The target is a fimbrial protein from Photorhabdus.

Target sequence: MQIRASIIPDPCDMEISGGGTLDFGSLSAARFAKPGDILSPHKLQLKLTNCGYPNGNTVSTPYISVEGTTINSTDNMFRDSDGPDSSEGFGFVLMYSAMSDDGGDDIDWDDLISTEIPTSLDDLGIEIDDQQAEVPIVVAIARERQGDVIRPGQLHASVTFTFTYR

Starting minibinder sequence: MNLEKSPNDNTYILDLFAFISKEGEEYFPVKIEIDGKTYYFIYLKKDGKIYLSMIYDREKRKLYRIEQ

Computed backbone of the complex, before any changes:
Amino acid sequence: MQIRASIIPDPCDMEISGGGTLDFGSLSAARFAKPGDILSPHKLQLKLTNCGYPNGNTVSTPYISVEGTTINSTDNMFRDSDGPDSSEGFGFVLMYSAMSDDGGDDIDWDDLISTEIPTSLDDLGIEIDDQQAEVPIVVAIARERQGDVIRPGQLHASVTFTFTYR
Amino acid sequence: MNLEKSPNDNTYILDLFAFISKEGEEYFPVKIEIDGKTYYFIYLKKDGKIYLSMIYDREKRKLYRIEQ
Repeated sequence: MQIRASIIPDPCDMEISGGGTLDFGSLSAARFAKPGDILSPHKLQLKLTNCGYPNGNTVSTPYISVEGTTINSTDNMFRDSDGPDSSEGFGFVLMYSAMSDDGGDDIDWDDLISTEIPTSLDDLGIEIDDQQAEVPIVVAIARERQGDVIRPGQLHASVTFTFTYR
Repeated sequence: MNLEKSPNDNTYILDLFAFISKEGEEYFPVKIEIDGKTYYFIYLKKDGKIYLSMIYDREKRKLYRIEQ
């Protein structure tokens, strides 16, 4: 006899439209006139599917976190690229669109996603409906706020989104 | 009762690419898929000329510079 029980729902599958790469092209270093300038915002949707059903009293809360190598003390500038061909003084920044009053057109350093800091879908105002949800995210390029060193070159990062029920 | 599979999370990896250029230089990444593998052929425009500068192998996450 087979009896199956689960206390914690199966986590959602995740996918980003357009595949697993976001290409920003080429940006002139001169466009980042001041430390802390953030340019070239790109909007994406993190699609959640096949979400397990929480029980009817919402005991399990859905969370998302972003993990990656960061270059700054507030852990919210992402960059993997290193060595002589790499840029210096630049990194990628991410923000959930719900954190901005204008849907991601005005990006504030205080609203940026920090590595390994989970955010609940409840805090984003996002409900899972019919085992699905979409999480709008803005990704952009920033110049470091501290330090005077900048160098042109490659800018690359891999970031890992993690979904969990808690 | 069966033992449930119990991964507490799922993950997804996003690769982010850009090139921060000097004045007079512009990089043009072109996504190329060969046999289900993804490469970025990265061309440089400099002094009115365009040439292949680098290739990024996404699966190996490795950048190769092309000798001129």

All structures and binding changes here are computed predictions, not measurements.

## Design 1: binder Leu16

Mutate leucine 16 to phenylalanine and the binder ends up with about the same predicted binding as the starting design. Leu16, on the binder's second strand, lies against target Leu22, Phe92, Val139 and Val159. The ring also reaches target Phe24, Leu94 and Ala157, but leucine apparently fills this hydrophobic patch well enough, and it stays.

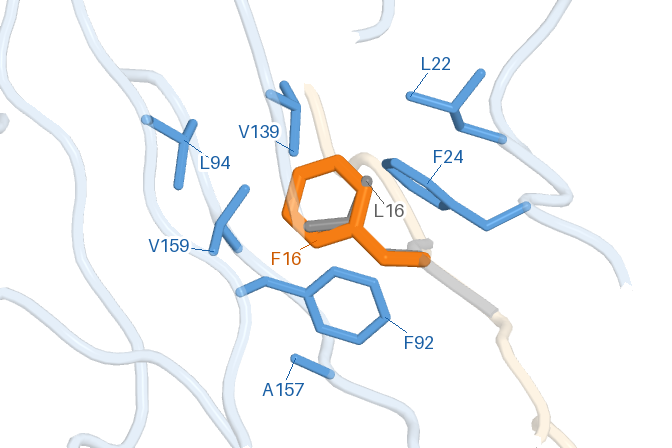
Leucine 16 to phenylalanine, with the old side chain gray, the new one orange, and target residues including Leu22, Phe24 and Phe92 blue. Throughout, dashed lines are the polar contacts of just the one model drawn; a bond that most other predictions lack is treated as absent in the text.

## Design 2: binder Ser21

Following mutation of serine 21 to lysine, predicted binding is essentially unaltered. This loop residue keeps its backbone hydrogen bonds with target Leu27 and Ala29. Lysine gives up serine's side-chain bond to the Leu27 backbone and lies along target Ser26, Leu27 and Ser28, seemingly an even trade. Serine stays.

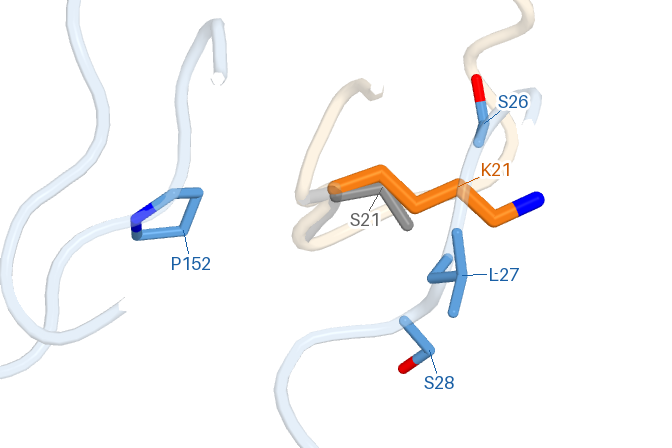
Serine 21 to lysine, beside target Ser26, Leu27, Ser28 and Pro152.

## Design 3: binder Phe19

Carrying phenylalanine 19 to glutamate, the binder is predicted to attach with about equal firmness. The ring's contact with target Gln154 gives way to a hydrogen bond with target Ser26, while backbone bonds to target Gly25 and Leu27 persist. The polar contact may offset the lost packing. The mutation is not kept.

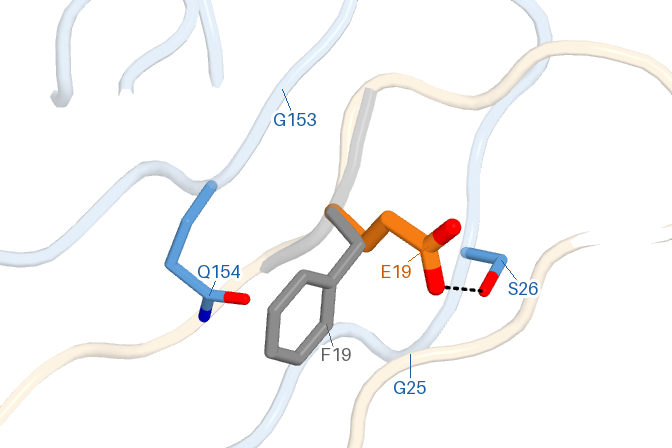
Phenylalanine 19 to glutamate, near target Gly25, Ser26, Gly153 and Gln154.

## Design 4: binder Asp9 and Ala18

The variant with aspartate 9 to glutamate and alanine 18 to leucine binds about the same in the model. Binder Ala18 touches target Phe24 and Phe92, and leucine extends to target Ser26, Leu27, Ile141 and Leu155. Binder Glu9 keeps target Thr162 but loses Thr164. There seems to be room for a larger hydrophobic residue at 18, but neither mutation is carried forward.

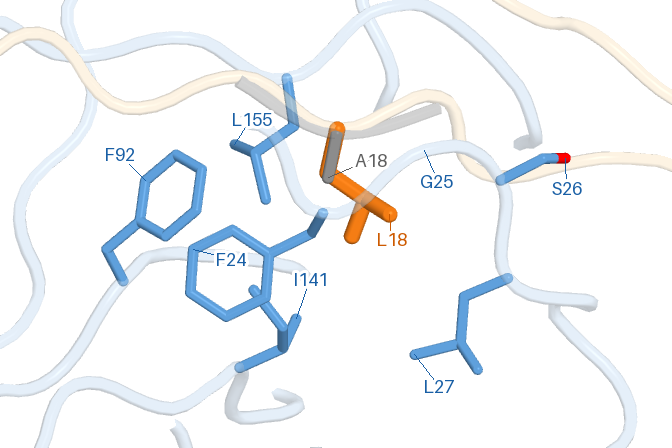
Alanine 18 to leucine, among target Phe24, Leu27, Phe92, Ile141 and Leu155.

## Design 5: binder Asp15 and Tyr40

Mutating aspartate 15 to glutamate and tyrosine 40 to phenylalanine is expected to leave binding about as is. The longer acid keeps the hydrogen bond to target Ser158 and adds another to target His156. On the binder's fourth strand, Phe40 rests on target Thr21 as tyrosine does. These conservative mutations largely preserve the local chemistry, and neither is kept.

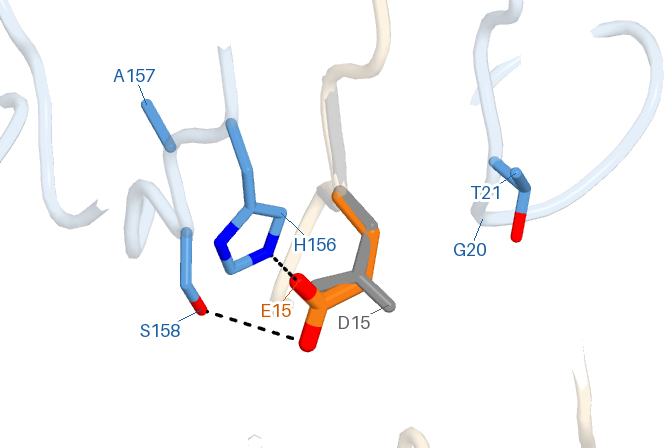
Aspartate 15 to glutamate, with target Thr21, His156 and Ser158.

## Design 6: binder Phe17

For phenylalanine 17 to glycine, the model gives essentially unaltered binding. Removing the ring removes its contact with target His156, yet the backbone still pairs with target Leu22 and Phe24. This suggests that the position contributes mainly through its backbone. Phenylalanine stays.

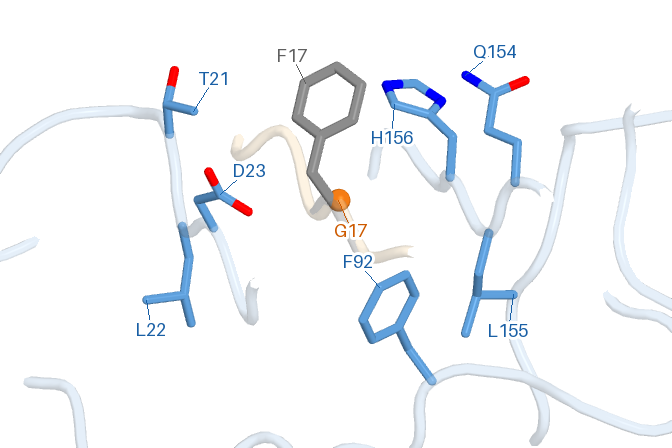
Phenylalanine 17 to glycine, near target Thr21, Leu22, Asp23 and His156.

## Design 7: binder Phe17 and Tyr40

Change phenylalanine 17 to asparagine and tyrosine 40 to glutamine, and predicted binding ends up much like that of the best design so far. Both amides hydrogen-bond to target Asp23, replacing aromatic contacts with target His156 and Thr21. Backbone pairing at binder position 17 again survives, which may explain its tolerance. The pair is set aside.

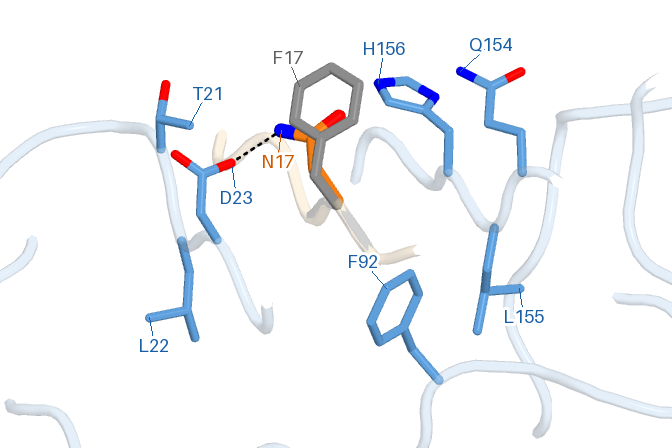
Phenylalanine 17 to asparagine, beside target Thr21, Asp23 and His156.

## Design 8: binder Glu4

After mutation of glutamate 4 to glycine, computed binding is about the same. The position is on the binder's first strand, where neither residue makes a lasting contact with the target, so there is probably little to lose. The starting design remains the best so far.

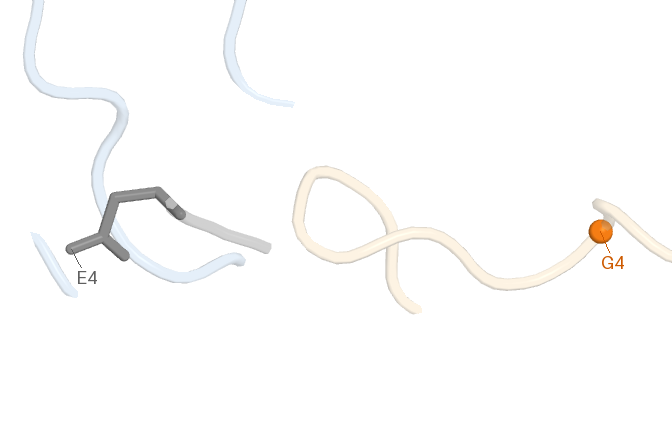
Glutamate 4 to glycine, with the old binder laid onto the new pose and no target residue close enough to draw.

## Design 9: binder Met54

With methionine 54 to tyrosine, the binder is predicted to attach more firmly. Methionine, on the binder's fifth strand, has no steady contact with the target. Tyrosine reaches target Asp85 and Gln154 and hydrogen-bonds to Asp85. A rigid ring with a polar tip plausibly suits this polar surface, extending the interface beside the second strand. This becomes the best design so far.

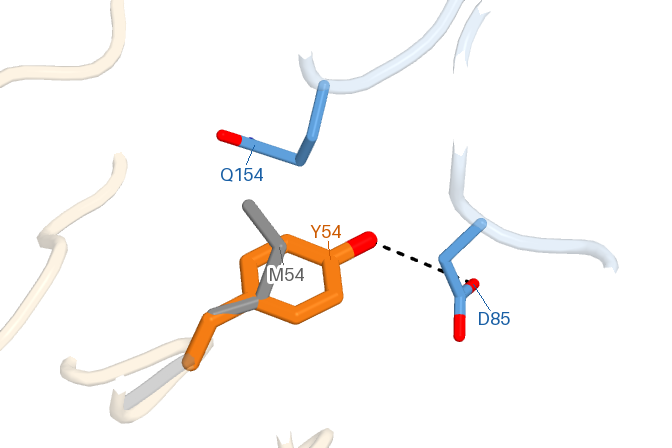
Methionine 54 to tyrosine, with target Asp85 and Gln154 and the old binder laid onto the new pose.

## Design 10: binder Asp9 and Asn10

The variant adding aspartate 9 to glutamate and asparagine 10 to threonine binds better in the model. Binder Asn10 hydrogen-bonds to target Asp13 and the backbones of Pro11 and Cys12. Threonine retains the Cys12 bond and the backbone pairing with target Phe163, and gains contact with target Met14. Binder Glu9 loses target Thr164 but still touches Thr162.

Threonine's methyl group and preference for strands may help, but neither mutation is tested alone, so the credit belongs to the pair. Both join Tyr54 in the best design so far.

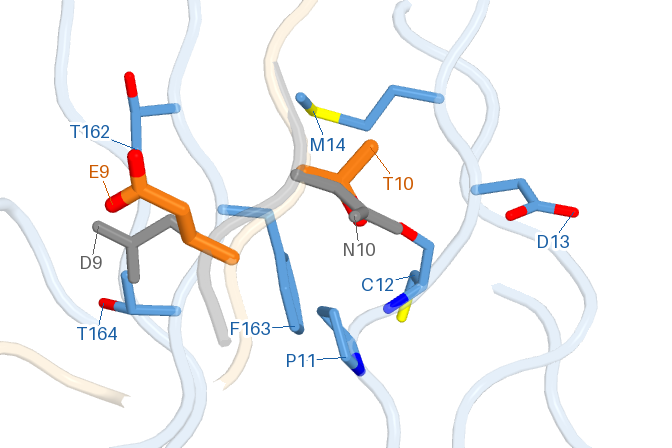
Asparagine 10 to threonine and aspartate 9 to glutamate, with target Cys12, Met14, Thr162 and Thr164.

## Design 11: binder Leu16 again

In this background, leucine 16 to phenylalanine is expected to weaken binding. The ring again adds target Phe24 and Leu94, but binder Tyr54 loses its hydrogen bond to target Asp85, and binder Leu14 loses contact with target Val159. The bulk may shift the binder enough to disturb a bond that the starting design lacks, which would fit the earlier neutral result. Leucine stays.

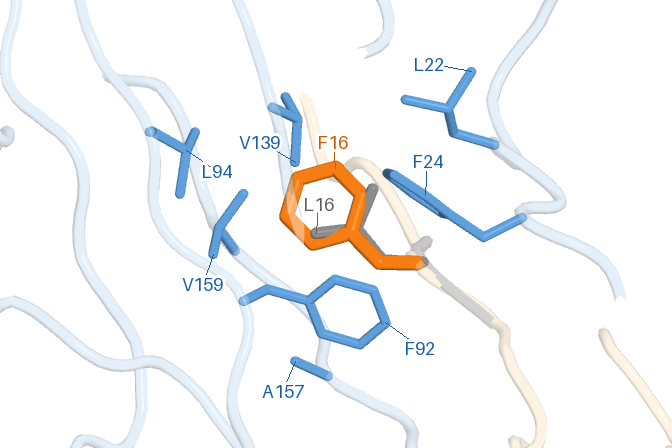
Leucine 16 to phenylalanine, among target Phe24, Phe92, Leu94, Val139 and Val159.

## Design 12: binder Phe19 again

For phenylalanine 19 to tyrosine, the model gives impaired binding. Both rings touch target Ser26, Gly153 and Gln154, and both residues pair with the backbone of target Gly25 and Leu27. The contacts do not explain the cost of the hydroxyl. The mutation is dropped.

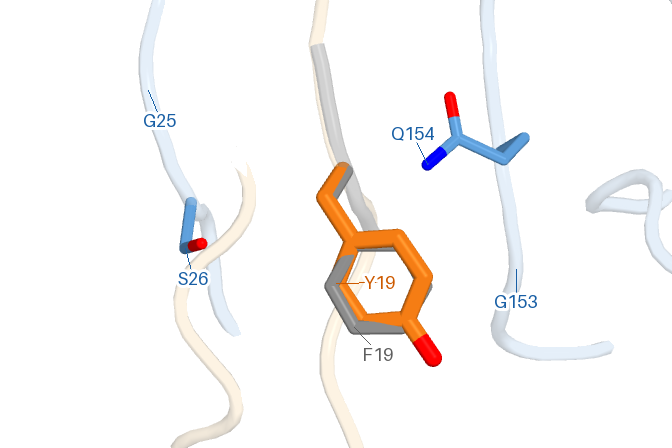
Phenylalanine 19 to tyrosine, beside target Gly25, Ser26, Gly153 and Gln154.

## Design 13: binder Leu63

Trim leucine 63 to alanine and predicted binding ends up about level with the best design so far. This sixth-strand residue keeps target His156 but no longer reaches Gln154, and binder Arg61 loses its salt bridge to target Asp80. These flanking contacts appear to matter little. Leucine is retained.

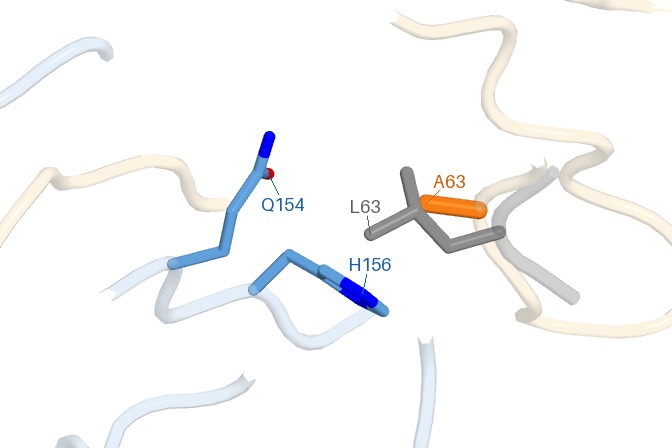
Leucine 63 to alanine, next to target Gln154 and His156.

## Design 14: binder Phe19 once more

Following phenylalanine 19 to leucine, predicted binding is greatly reduced. Phenylalanine lies against target Ser26, Gly153 and Gln154, but the leucine variant cannot be placed reliably, so its contacts are unknown. Glutamate is tolerated here in the starting design, so loss of the ring is not a sufficient explanation. Phenylalanine stays.

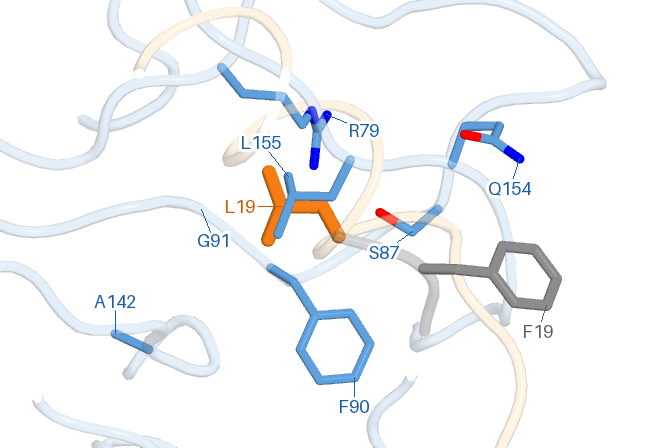
Phenylalanine 19 to leucine, laid onto the earlier design's pose, with target Ser87, Phe90, Gln154 and Leu155.

## Design 15: binder Ile20

Carrying isoleucine 20 to phenylalanine, the binder is predicted to attach far more firmly. At the end of the binder's second strand, isoleucine contacts target Ala29, Ser87, Phe90, Pro152 and Leu155. Phenylalanine keeps these and adds target Leu27, Ser28 and Phe32. It probably fills a largely hydrophobic, partly aromatic pocket more completely, outweighing the hydrogen bonds that binder Ser21 loses with target Leu27. This becomes the best design so far.

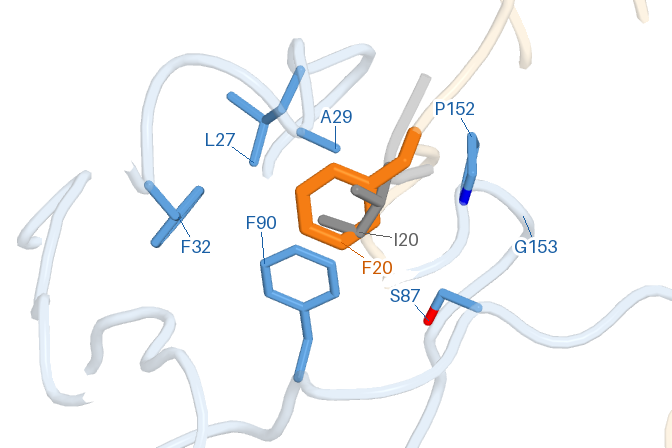
Isoleucine 20 to phenylalanine, among target Leu27, Ala29, Phe32, Phe90 and Pro152.

## Design 16: binder Thr11 and Phe20

The variant with threonine 11 to valine and phenylalanine 20 to isoleucine binds far worse in the model. Valine touches target Thr160 and Thr162 just as threonine does, whereas isoleucine gives up target Leu27, Ser28 and Phe32. Since design 15 isolates position 20, the reversal is the likely cause, though a contribution from valine cannot be excluded. Neither is kept.

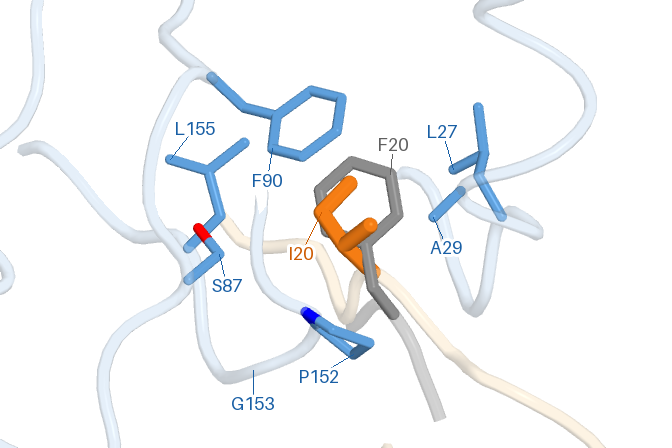
Phenylalanine 20 to isoleucine, with target Leu27, Ala29, Phe90, Pro152 and Leu155.

## Design 17: binder Tyr12

Tyrosine 12 to threonine is expected to weaken binding sharply. The tyrosine spreads over target Met14, Glu15, Ile16 and Gly20 while its backbone pairs with target Phe161. Threonine is probably too short to cover that surface, although the variant yields no trustworthy bound structure to confirm this. Tyrosine stays.

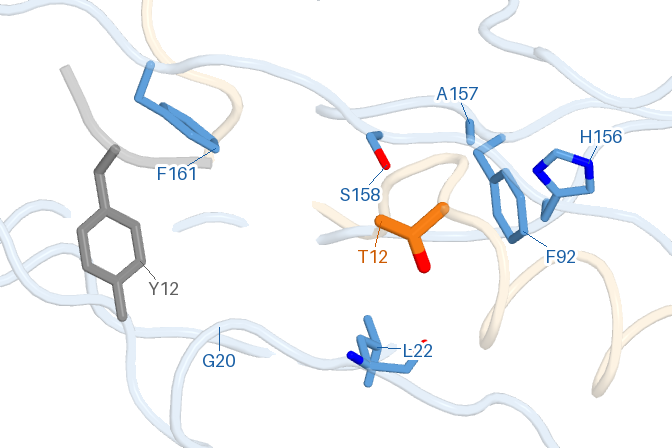
Tyrosine 12 to threonine, laid onto the earlier design's pose, with target Gly20, Leu22 and Phe161.

## Design 18: binder Ala18

For alanine 18 to asparagine, the model gives severely impaired binding. Alanine's methyl group faces target Phe24, Phe92 and Leu155, and the variant's placement is too uncertain to describe. Because leucine fits here in design 4, burying a polar amide is a likelier problem than size. The mutation is dropped.

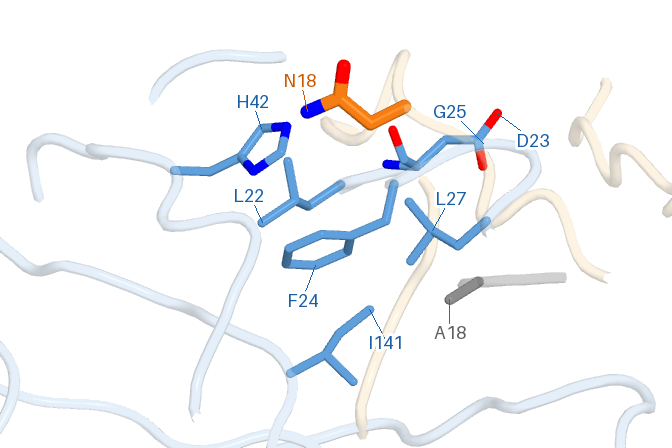
Alanine 18 to asparagine, laid onto the earlier design's pose, with target Leu22, Phe24, Leu27 and Ile141.

## What the predictions favor

The best design overall is design 15, with far better predicted binding than the start. It carries aspartate 9 to glutamate, asparagine 10 to threonine, isoleucine 20 to phenylalanine and methionine 54 to tyrosine.

Final sequence: MNLEKSPNETTYILDLFAFFSKEGEEYFPVKIEIDGKTYYFIYLKKDGKIYLSYIYDREKRKLYRIEQ

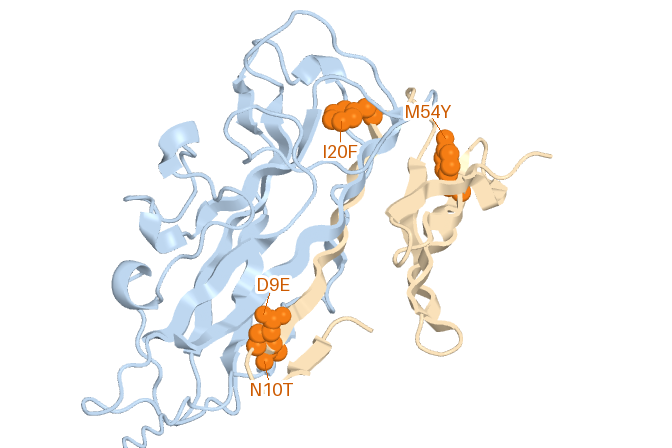
The whole final complex, with the target pale blue, the binder pale orange and the side chains that differ from the start as orange spheres.

In this confidently modelled complex, the binder's second strand carries the interface. Its backbone pairs with target residues from Gly20 to Leu27 on one side and from Gly153 to Phe163 on the other, and its alternating side chains meet a mostly hydrophobic surface.

Along that binder strand, the predictions favor phenylalanine at 20, tyrosine at 12, leucine at 16 and a nonpolar residue at 18, where alanine suffices. Leu14 also sits among hydrophobic target residues but is untested. Glu9 and Thr10 are favored together, and phenylalanine is the safest choice at 19. Beside the strand, binder Tyr54 is favored, probably for its reach to target Asp85. Binder positions 4, 15, 17, 21, 40 and 63 tolerate the mutations tried, with no predicted gain.

The predictions argue against replacing the binder's rings at 12 and 20 with smaller side chains, placing a polar residue at 18, or using leucine or tyrosine at 19. They also argue against phenylalanine at 16, where extra contacts bring no gain in modelled binding and can come with a loss.